The target is TraM, a transcriptional repressor from Brucella intermedia. The site in question is a mostly helical surface, together with a loop near the C-terminal end of the sequence shown.

Target sequence: MGREDLESLAVDALVEHRKLAAKAEALFGDLPEEQRNGSSPGGPAYLGYVKAMIAMHAQMTALSSLLGVLGYVPAVPEP

The binder is a nanobody (VHH), which starts as: QVQLQESGGGLVQPGGSLRLSCAASGTIGRLLNAGWYRQAPGKERELVASINNDGNIKYAESVEGRFTISRDNVKNTLYLQMNSLKPEDTAMYYCRDEIFDSWGQGTQVTVSS

Folding the sequences together gives this model.
Amino acid sequence: MGREDLESLAVDALVEHRKLAAKAEALFGDLPEEQRNGSSPGGPAYLGYVKAMIAMHAQMTALSSLLGVLGYVPAVPEP
Amino acid sequence: QVQLQESGGGLVQPGGSLRLSCAASGTIGRLLNAGWYRQAPGKERELVASINNDGNIKYAESVEGRFTISRDNVKNTLYLQMNSLKPEDTAMYYCRDEIFDSWGQGTQVTVSS
């Protein structure tokens, strides 16, 4: 696999990571204050946020590995 | 989204030192791959130093041996210790989160006799 293909994989992973992070951030922002500060965790909204955090964190491991192999963070084209 | 705020710039004499700080904030914000960049008047923005998630560090040749980048993962803060400052180090210094391609507003460093 050439550097060009590896870079393409890294760009796709960066885009995916940004998407997952944005989703987790939005879900966190929609939580009631008592859930955001940990006073009353639980329920469907809180579970949705936790699931988004898990997905983001799991993907982040793959992203970090890919960037480690590539050796730099490639530019992501603007949509 | 990651929000970045630089501080620690100022006016210093040649041979002096400054320590720049970049505080990252946001619900999800973490400085996995981050760096310091600088831009002098009339010049393009250039990389000064970077650190990746594994802790690997790169320096511009012009600052190696004089500048030290570091990261505090508990405070989610990136630092740049600048020693033996020269007039050619005069620039606006920017913190960048390379994962989100996010930039701070910058902090001015002026080295003048």
């Amino acid at each position: 696999m050439g550097r060009e293909d590896l870079e393409s994989l890294a760009v796709d992973a960066l885009v995916e990571h940004r998407k997952l992070a944005a989703k987790a951030e939005a879900l966190f922002g929609d939580l009631p204050e008592e859930q955001r500060n940990g006073s009353s965790p639980g329920g469907p909204a809180y579970l949705g946020y936790v699931k988004a955090m898990i997905a983001m964190h799991a993907q982040m491991t793959a992203l970090s590995s890919l960037l480690g192999v590539l050796g730099y963070v490639p530019a992501v084209p603007e949509p | 989204q990651v929000q970045l705020q630089e501080s620690g710039g100022g006016l210093v004499q040649p041979g002096g030192s400054l320590r720049l700080s970049c505080a990252a904030s946001g619900t999800i914000g973490r400085l996995l791959n981050a760096g310091w960049y600088r831009q002098a008047p009339g010049k393009e923005r250039e990389l000064v130093a970077s650190i990746n998630n594994d802790g690997n560090i790169k320096y511009a040749e012009s600052v190696e041996g004089r500048f030290t980048i570091s990261r505090d993962n508990v405070k989610n803060t990136l630092y740049l210790q600048m020693n033996s400052l020269k007039p050619e180090d005069t620039a606006m210094y920017y913190c960048r989160d390379e994962i989100f391609d996010s930039w701070g507003q910058g902090t001015q460093v002026t080295v003048s006799s």

All structures and binding outcomes here are computed rather than measured, so they may be mistaken. Numbering is sequential along each chain and follows no antibody scheme. Every mutation is in the binder, and each mutant is compared with its parent, the best design so far. The starting design has no reliably modelled position on TraM.

## Mutant 1

Leu32Val in CDR1 with Asp54Lys in CDR2 ranks lower than the parent. The pair shortens a hydrophobic side chain and reverses a charge, but neither design docks convincingly, so contacts cannot explain the drop.

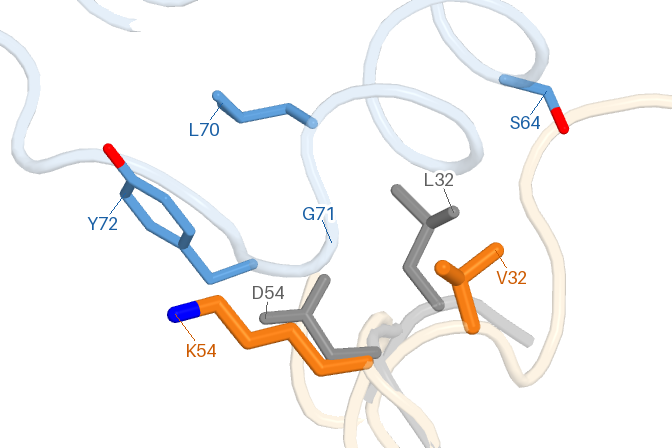
Asp54Lys and Leu32Val near target Ser64, Leu70 and Tyr72, with the parent overlaid on the mutant's pose, old side chains gray, new ones orange and target residues blue. The close-ups each come from a single predicted structure, whose polar contacts are dashed; the description keeps to bonds found in a majority of the models.

## Mutant 2

Ile28Gln with Asp54Glu underperforms in silico. A hydrophobic CDR1 residue turns polar and the CDR2 acid grows longer, with still no settled binding mode to interpret.

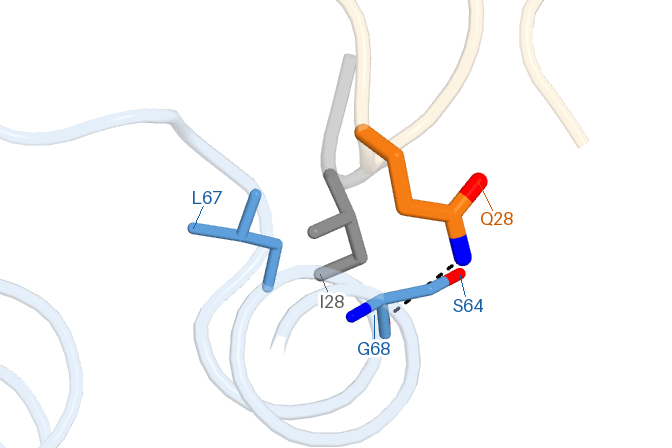
Ile28Gln near target Ser64, Leu67 and Gly68, with the parent overlaid on the mutant's pose.

## Mutant 3

Combining Arg30Gln, Asn53Ile and Asp54Leu gives a poorer predicted binder. Removing two charges and making CDR2 greasier leaves the nanobody's placement unresolved.

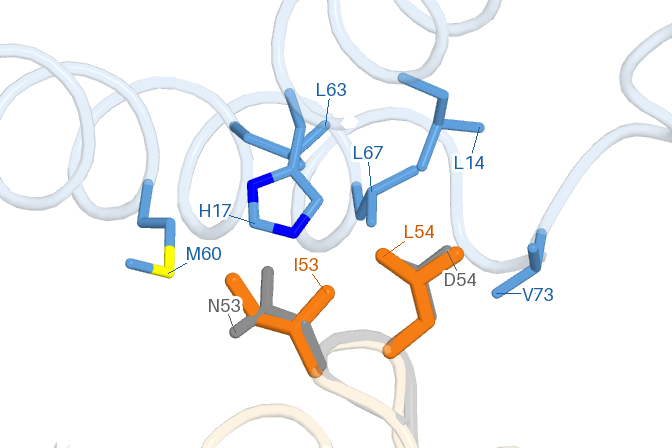
Asn53Ile and Asp54Leu near target Leu14, Met60 and Leu67, with the parent overlaid on the mutant's pose.

## Mutant 4

Thr27Gly with Ile99Thr comes out behind in the prediction. Glycine can loosen CDR1 and threonine makes CDR3 less hydrophobic, though without a dependable complex either explanation is a guess.

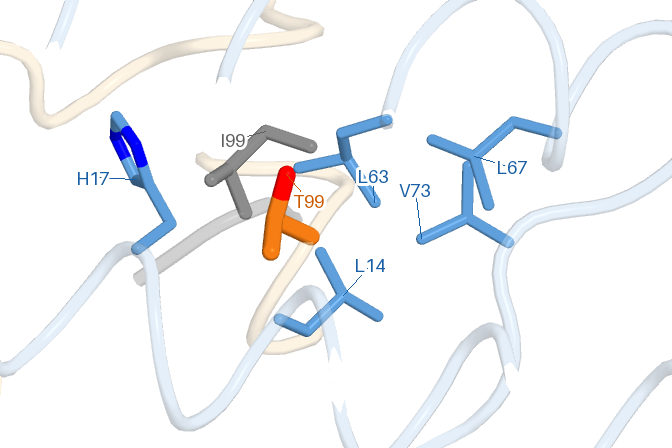
Ile99Thr among target Leu14, His17, Leu63 and Leu67.

## Mutant 5

Asn53His ranks about level with the parent and is not kept. Trading an amide for an imidazole in CDR2 leaves the docking uncertain.

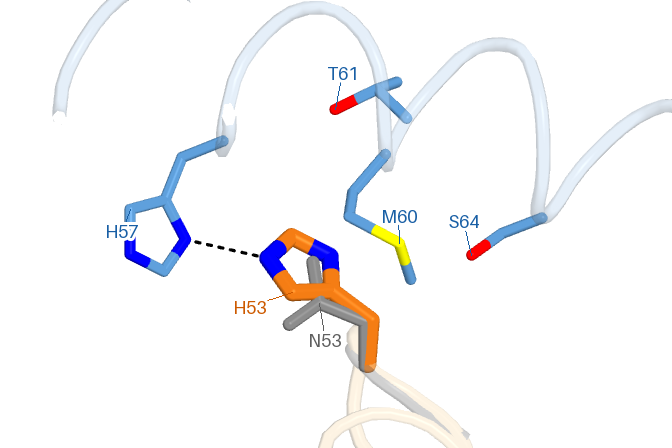
Asn53His near target His57, Met60 and Ser64, with the parent overlaid on the mutant's pose.

## Mutant 6

With Ile28Pro and Phe100Arg, the design ranks lower. Proline restricts the CDR1 backbone and arginine replaces a CDR3 ring with a charge, but there are no trustworthy contacts to compare.

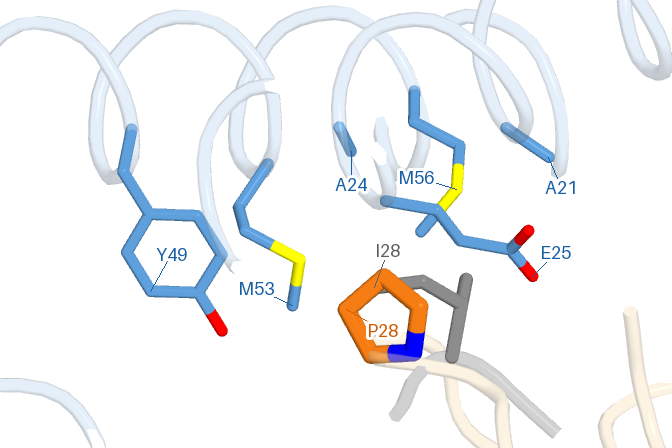
Ile28Pro near target Ala21, Glu25, Met53 and Met56.

## Mutant 7

Arg30Lys plus Asn33Asp is a poorer predicted binder. CDR1 swaps one basic group for another and gains an acid, again without a clear position on TraM. The starting design remains the parent.

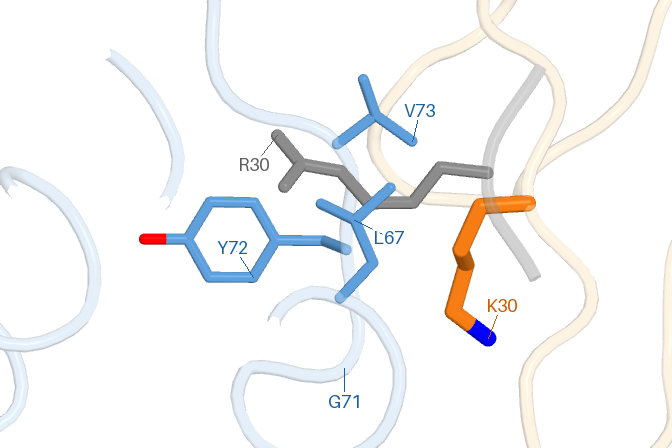
Arg30Lys near target Leu67, Tyr72 and Val73, with the parent overlaid on the mutant's pose.

## Mutant 8

Thr27Ile, Glu98Gln and Phe100Leu together rank far higher, and all three are carried forward. The model now gives a well-defined complex. Binder Ile27 rests against target Glu25 and Phe28. In CDR3, Gln98 lies against target Val73 and makes a backbone hydrogen bond to target Arg18, while Leu100 only grazes target His17, Arg18 and Ala21.

Isoleucine plausibly suits the aromatic ring and the glutamate's hydrocarbon stem, and a neutral amide should be easier to bury beside valine than a carboxylate. Since the mutations arrive together, none can claim the gain alone.

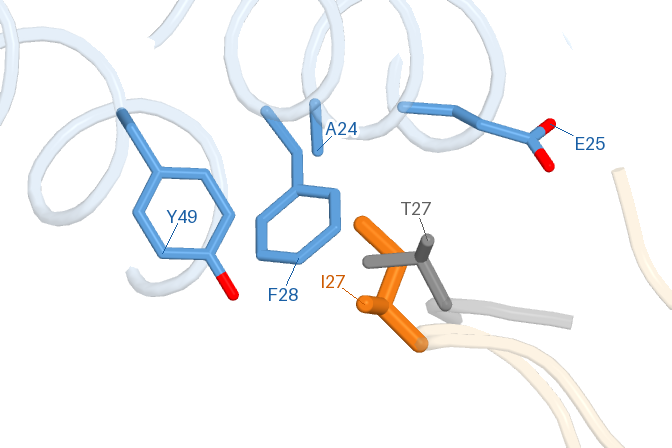
Thr27Ile beside target Ala24, Glu25, Phe28 and Tyr49.

## Mutant 9

Ile99Arg makes a far poorer predicted binder. The parent's Ile99 nestles against target Leu14, His17 and Leu63, with a backbone hydrogen bond to target Arg18. With arginine, the defined binding mode disappears. This largely hydrophobic patch probably cannot accommodate a long, charged side chain, especially next to the target's own arginine.

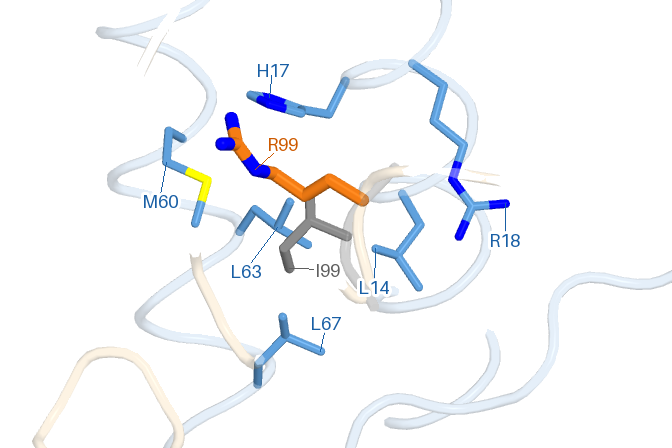
Ile99Arg near target Leu14, His17, Arg18 and Leu63, with the mutant overlaid on the parent's pose.

## Mutant 10

With Ile28Pro, Arg30Asn and Gln98Ile, the modelled interface deteriorates sharply. In the parent, Ile28 touches target Met56, Arg30 hydrogen-bonds to target His17, and Gln98 engages target Arg18 and Val73. The mutant can no longer be placed reliably. Disturbing both loops at once may be too much, but the blame cannot be apportioned.

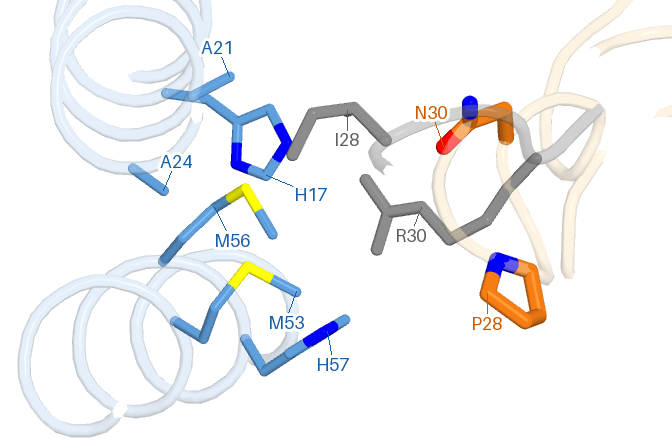
Ile28Pro and Arg30Asn near target His17, Met56 and His57, with the mutant overlaid on the parent's pose.

## Mutant 11

Asn53Lys with Leu100Phe outperforms the parent in silico and replaces it. Binder position 53 trades a hydrogen bond to target Ser64 for packing against target Met60 and Ser64, presumably through lysine's long carbon chain. The restored Phe100 sits against target His17, Arg18 and Ala21, which leucine hardly reaches.

Elsewhere, binder Arg30 exchanges its hydrogen bond to target His17 for a salt bridge with target Glu25. Binder Gln98 loses its backbone bond, and Ile99 loses contact with target His17. Fuller packing at one or both mutated positions seems to outweigh these losses.

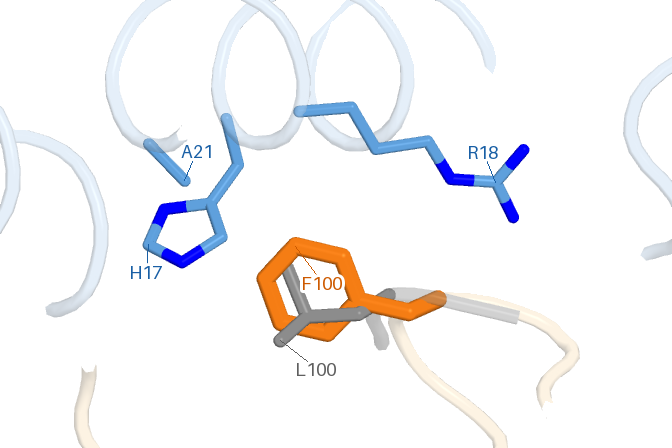
Leu100Phe beside target His17, Arg18 and Ala21.

## Mutant 12

Ile27Val with Phe100Leu comes out behind in the prediction. Valine keeps isoleucine's target neighbours, Glu25, Phe28 and Tyr49, but leucine again only skims the surface that phenylalanine covers. Binder Arg30 and Gln98 recover their earlier hydrogen bonds, while Arg30 and Ile28 lose their hold on target Glu25. This fits a preference for the ring at 100, although the smaller valine may also cost something.

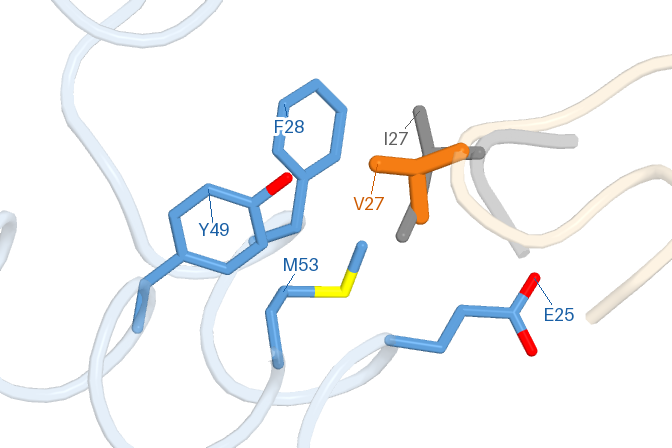
Ile27Val beside target Glu25, Phe28, Tyr49 and Met53.

## Mutant 13

Asn33Tyr is a better predicted binder and becomes the parent. Asparagine touches only target Val73, whereas tyrosine also reaches target Ser64 and Leu67. The broad ring probably helps by covering nonpolar surface between helix and loop. This gain belongs to a single mutation, and it comes even though binder Arg30 loses its salt bridge with target Glu25.

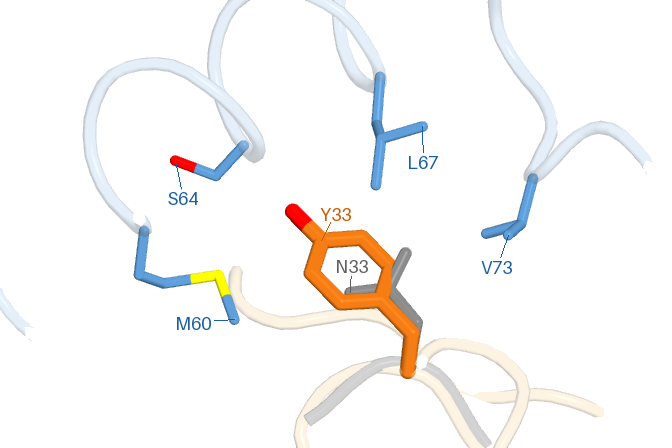
Asn33Tyr among target Met60, Ser64, Leu67 and Val73.

## Mutant 14

Pairing Arg30Lys with Tyr33Leu sends the design far lower in the ranking. In the parent, Arg30 hydrogen-bonds to target His57 and Tyr33 spans target Ser64, Leu67 and Val73, but the mutant has no convincing docked arrangement. Lysine offers fewer hydrogen-bonding options and leucine lacks the flat ring, so either or both could be responsible.

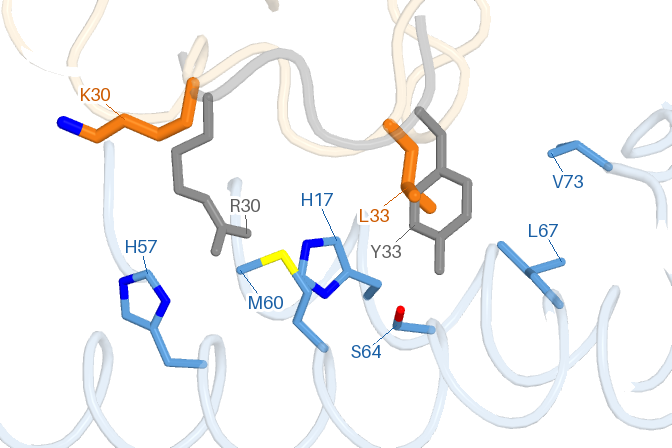
Tyr33Leu and Arg30Lys near target His17, His57, Ser64, Leu67 and Val73.

## Mutant 15

Arg30Gly underperforms in silico. The hydrogen bond to target His57 goes, and glycine makes no lasting contact in its place. Binder Ile27 also leaves target Glu25 and Phe28, binder Ile28 picks up target Phe28 and Met53, and binder Gln1 loses a backbone hydrogen bond to target Glu25. Arginine therefore may help hold CDR1 in position as well as supplying its own contact.

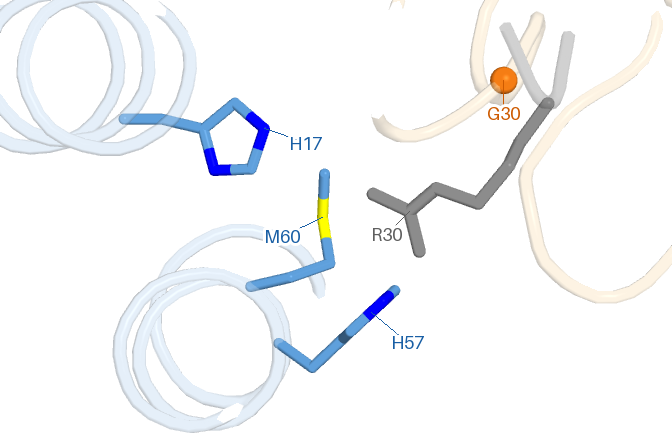
Arg30Gly near target His17, His57 and Met60.

## Mutant 16

With Gly29Ser and Asp101Glu, the modelled interface improves, and both are kept. Binder Ser29 just brushes target His57, where glycine has no consistent contact. Binder Asp101 scarcely reaches target Arg18, but glutamate lies against it, forms a salt bridge with it and hydrogen-bonds to the backbone of target Val76. That extra methylene of reach is the likelier explanation, though it is not tested alone.

Binder Arg30 also regains its salt bridge with target Glu25. Meanwhile, binder Gln1, Lys58 and Ile99 lose contacts with target Glu25, Gly71 and Leu63, respectively.

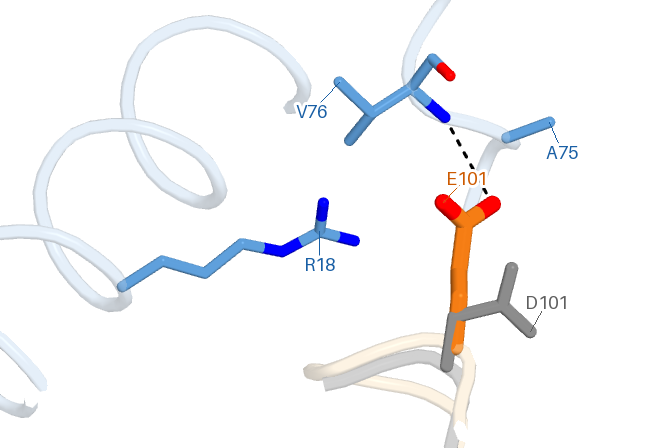
Asp101Glu beside target Arg18, Ala75 and Val76.

## Mutant 17

Gln98Met leaves the ranking essentially unchanged, so glutamine stays. Both side chains lean on target Val73, suggesting that an uncharged, flexible chain of about this length is enough and the amide is dispensable.

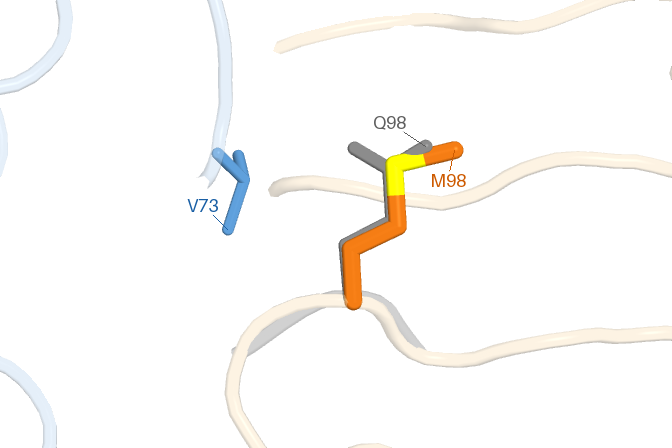
Gln98Met beside target Val73.

## Mutant 18

Ser29Thr with Tyr33Phe ranks lower. Threonine gives up serine's faint contact with target His57, phenylalanine still covers target Ser64, Leu67 and Val73, and binder Lys58 regains a hydrogen bond to the backbone of target Gly71. These contacts do not readily explain the drop, which could reflect the missing tyrosine hydroxyl or the branching at 29.

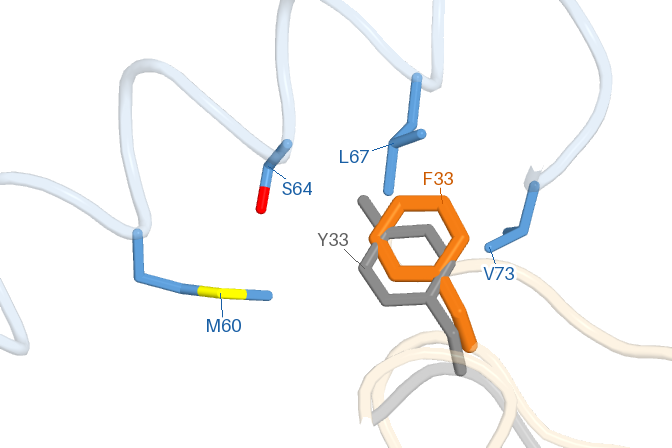
Tyr33Phe among target Met60, Ser64, Leu67 and Val73.

## What TraM wants from a binder

The best design is mutant 16, a far better predicted binder than the start, with a confidently modelled interface. It carries Thr27Ile, Gly29Ser, Asn33Tyr, Asn53Lys, Glu98Gln and Asp101Glu.

Final sequence: QVQLQESGGGLVQPGGSLRLSCAASGIISRLLYAGWYRQAPGKERELVASINKDGNIKYAESVEGRFTISRDNVKNTLYLQMNSLKPEDTAMYYCRDQIFESWGQGTQVTVSS

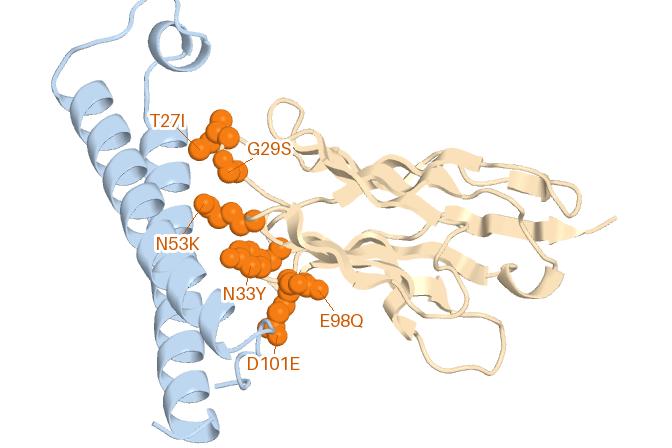
The whole final complex, with the target pale blue, the binder pale orange and side chains that differ from the start as orange spheres.

The predictions favor broad hydrophobic packing supported by well-placed charges. In CDR1, that means isoleucines at 27 and 28, between them covering target Ala21, Glu25, Phe28 and Met56, and tyrosine at 33 across target Ser64, Leu67 and Val73. Binder Leu32 and Lys53 both rest on target Met60. In CDR3, the preference is for glutamine or methionine at 98 beside target Val73, isoleucine at 99 against target Leu14, and phenylalanine at 100 over target Arg18 and Ala21. Binder Arg30 and Glu101 supply salt bridges to target Glu25 and Arg18, respectively.

Single mutations give the clearest support for binder Arg30, Tyr33 and Ile99, while most other preferences rest on combined changes. The predictions argue against arginine at 99 and against removing the side chain at 30. More tentatively, they disfavor proline at 28 and trimming the side chains at 27, 33, 100 or 101.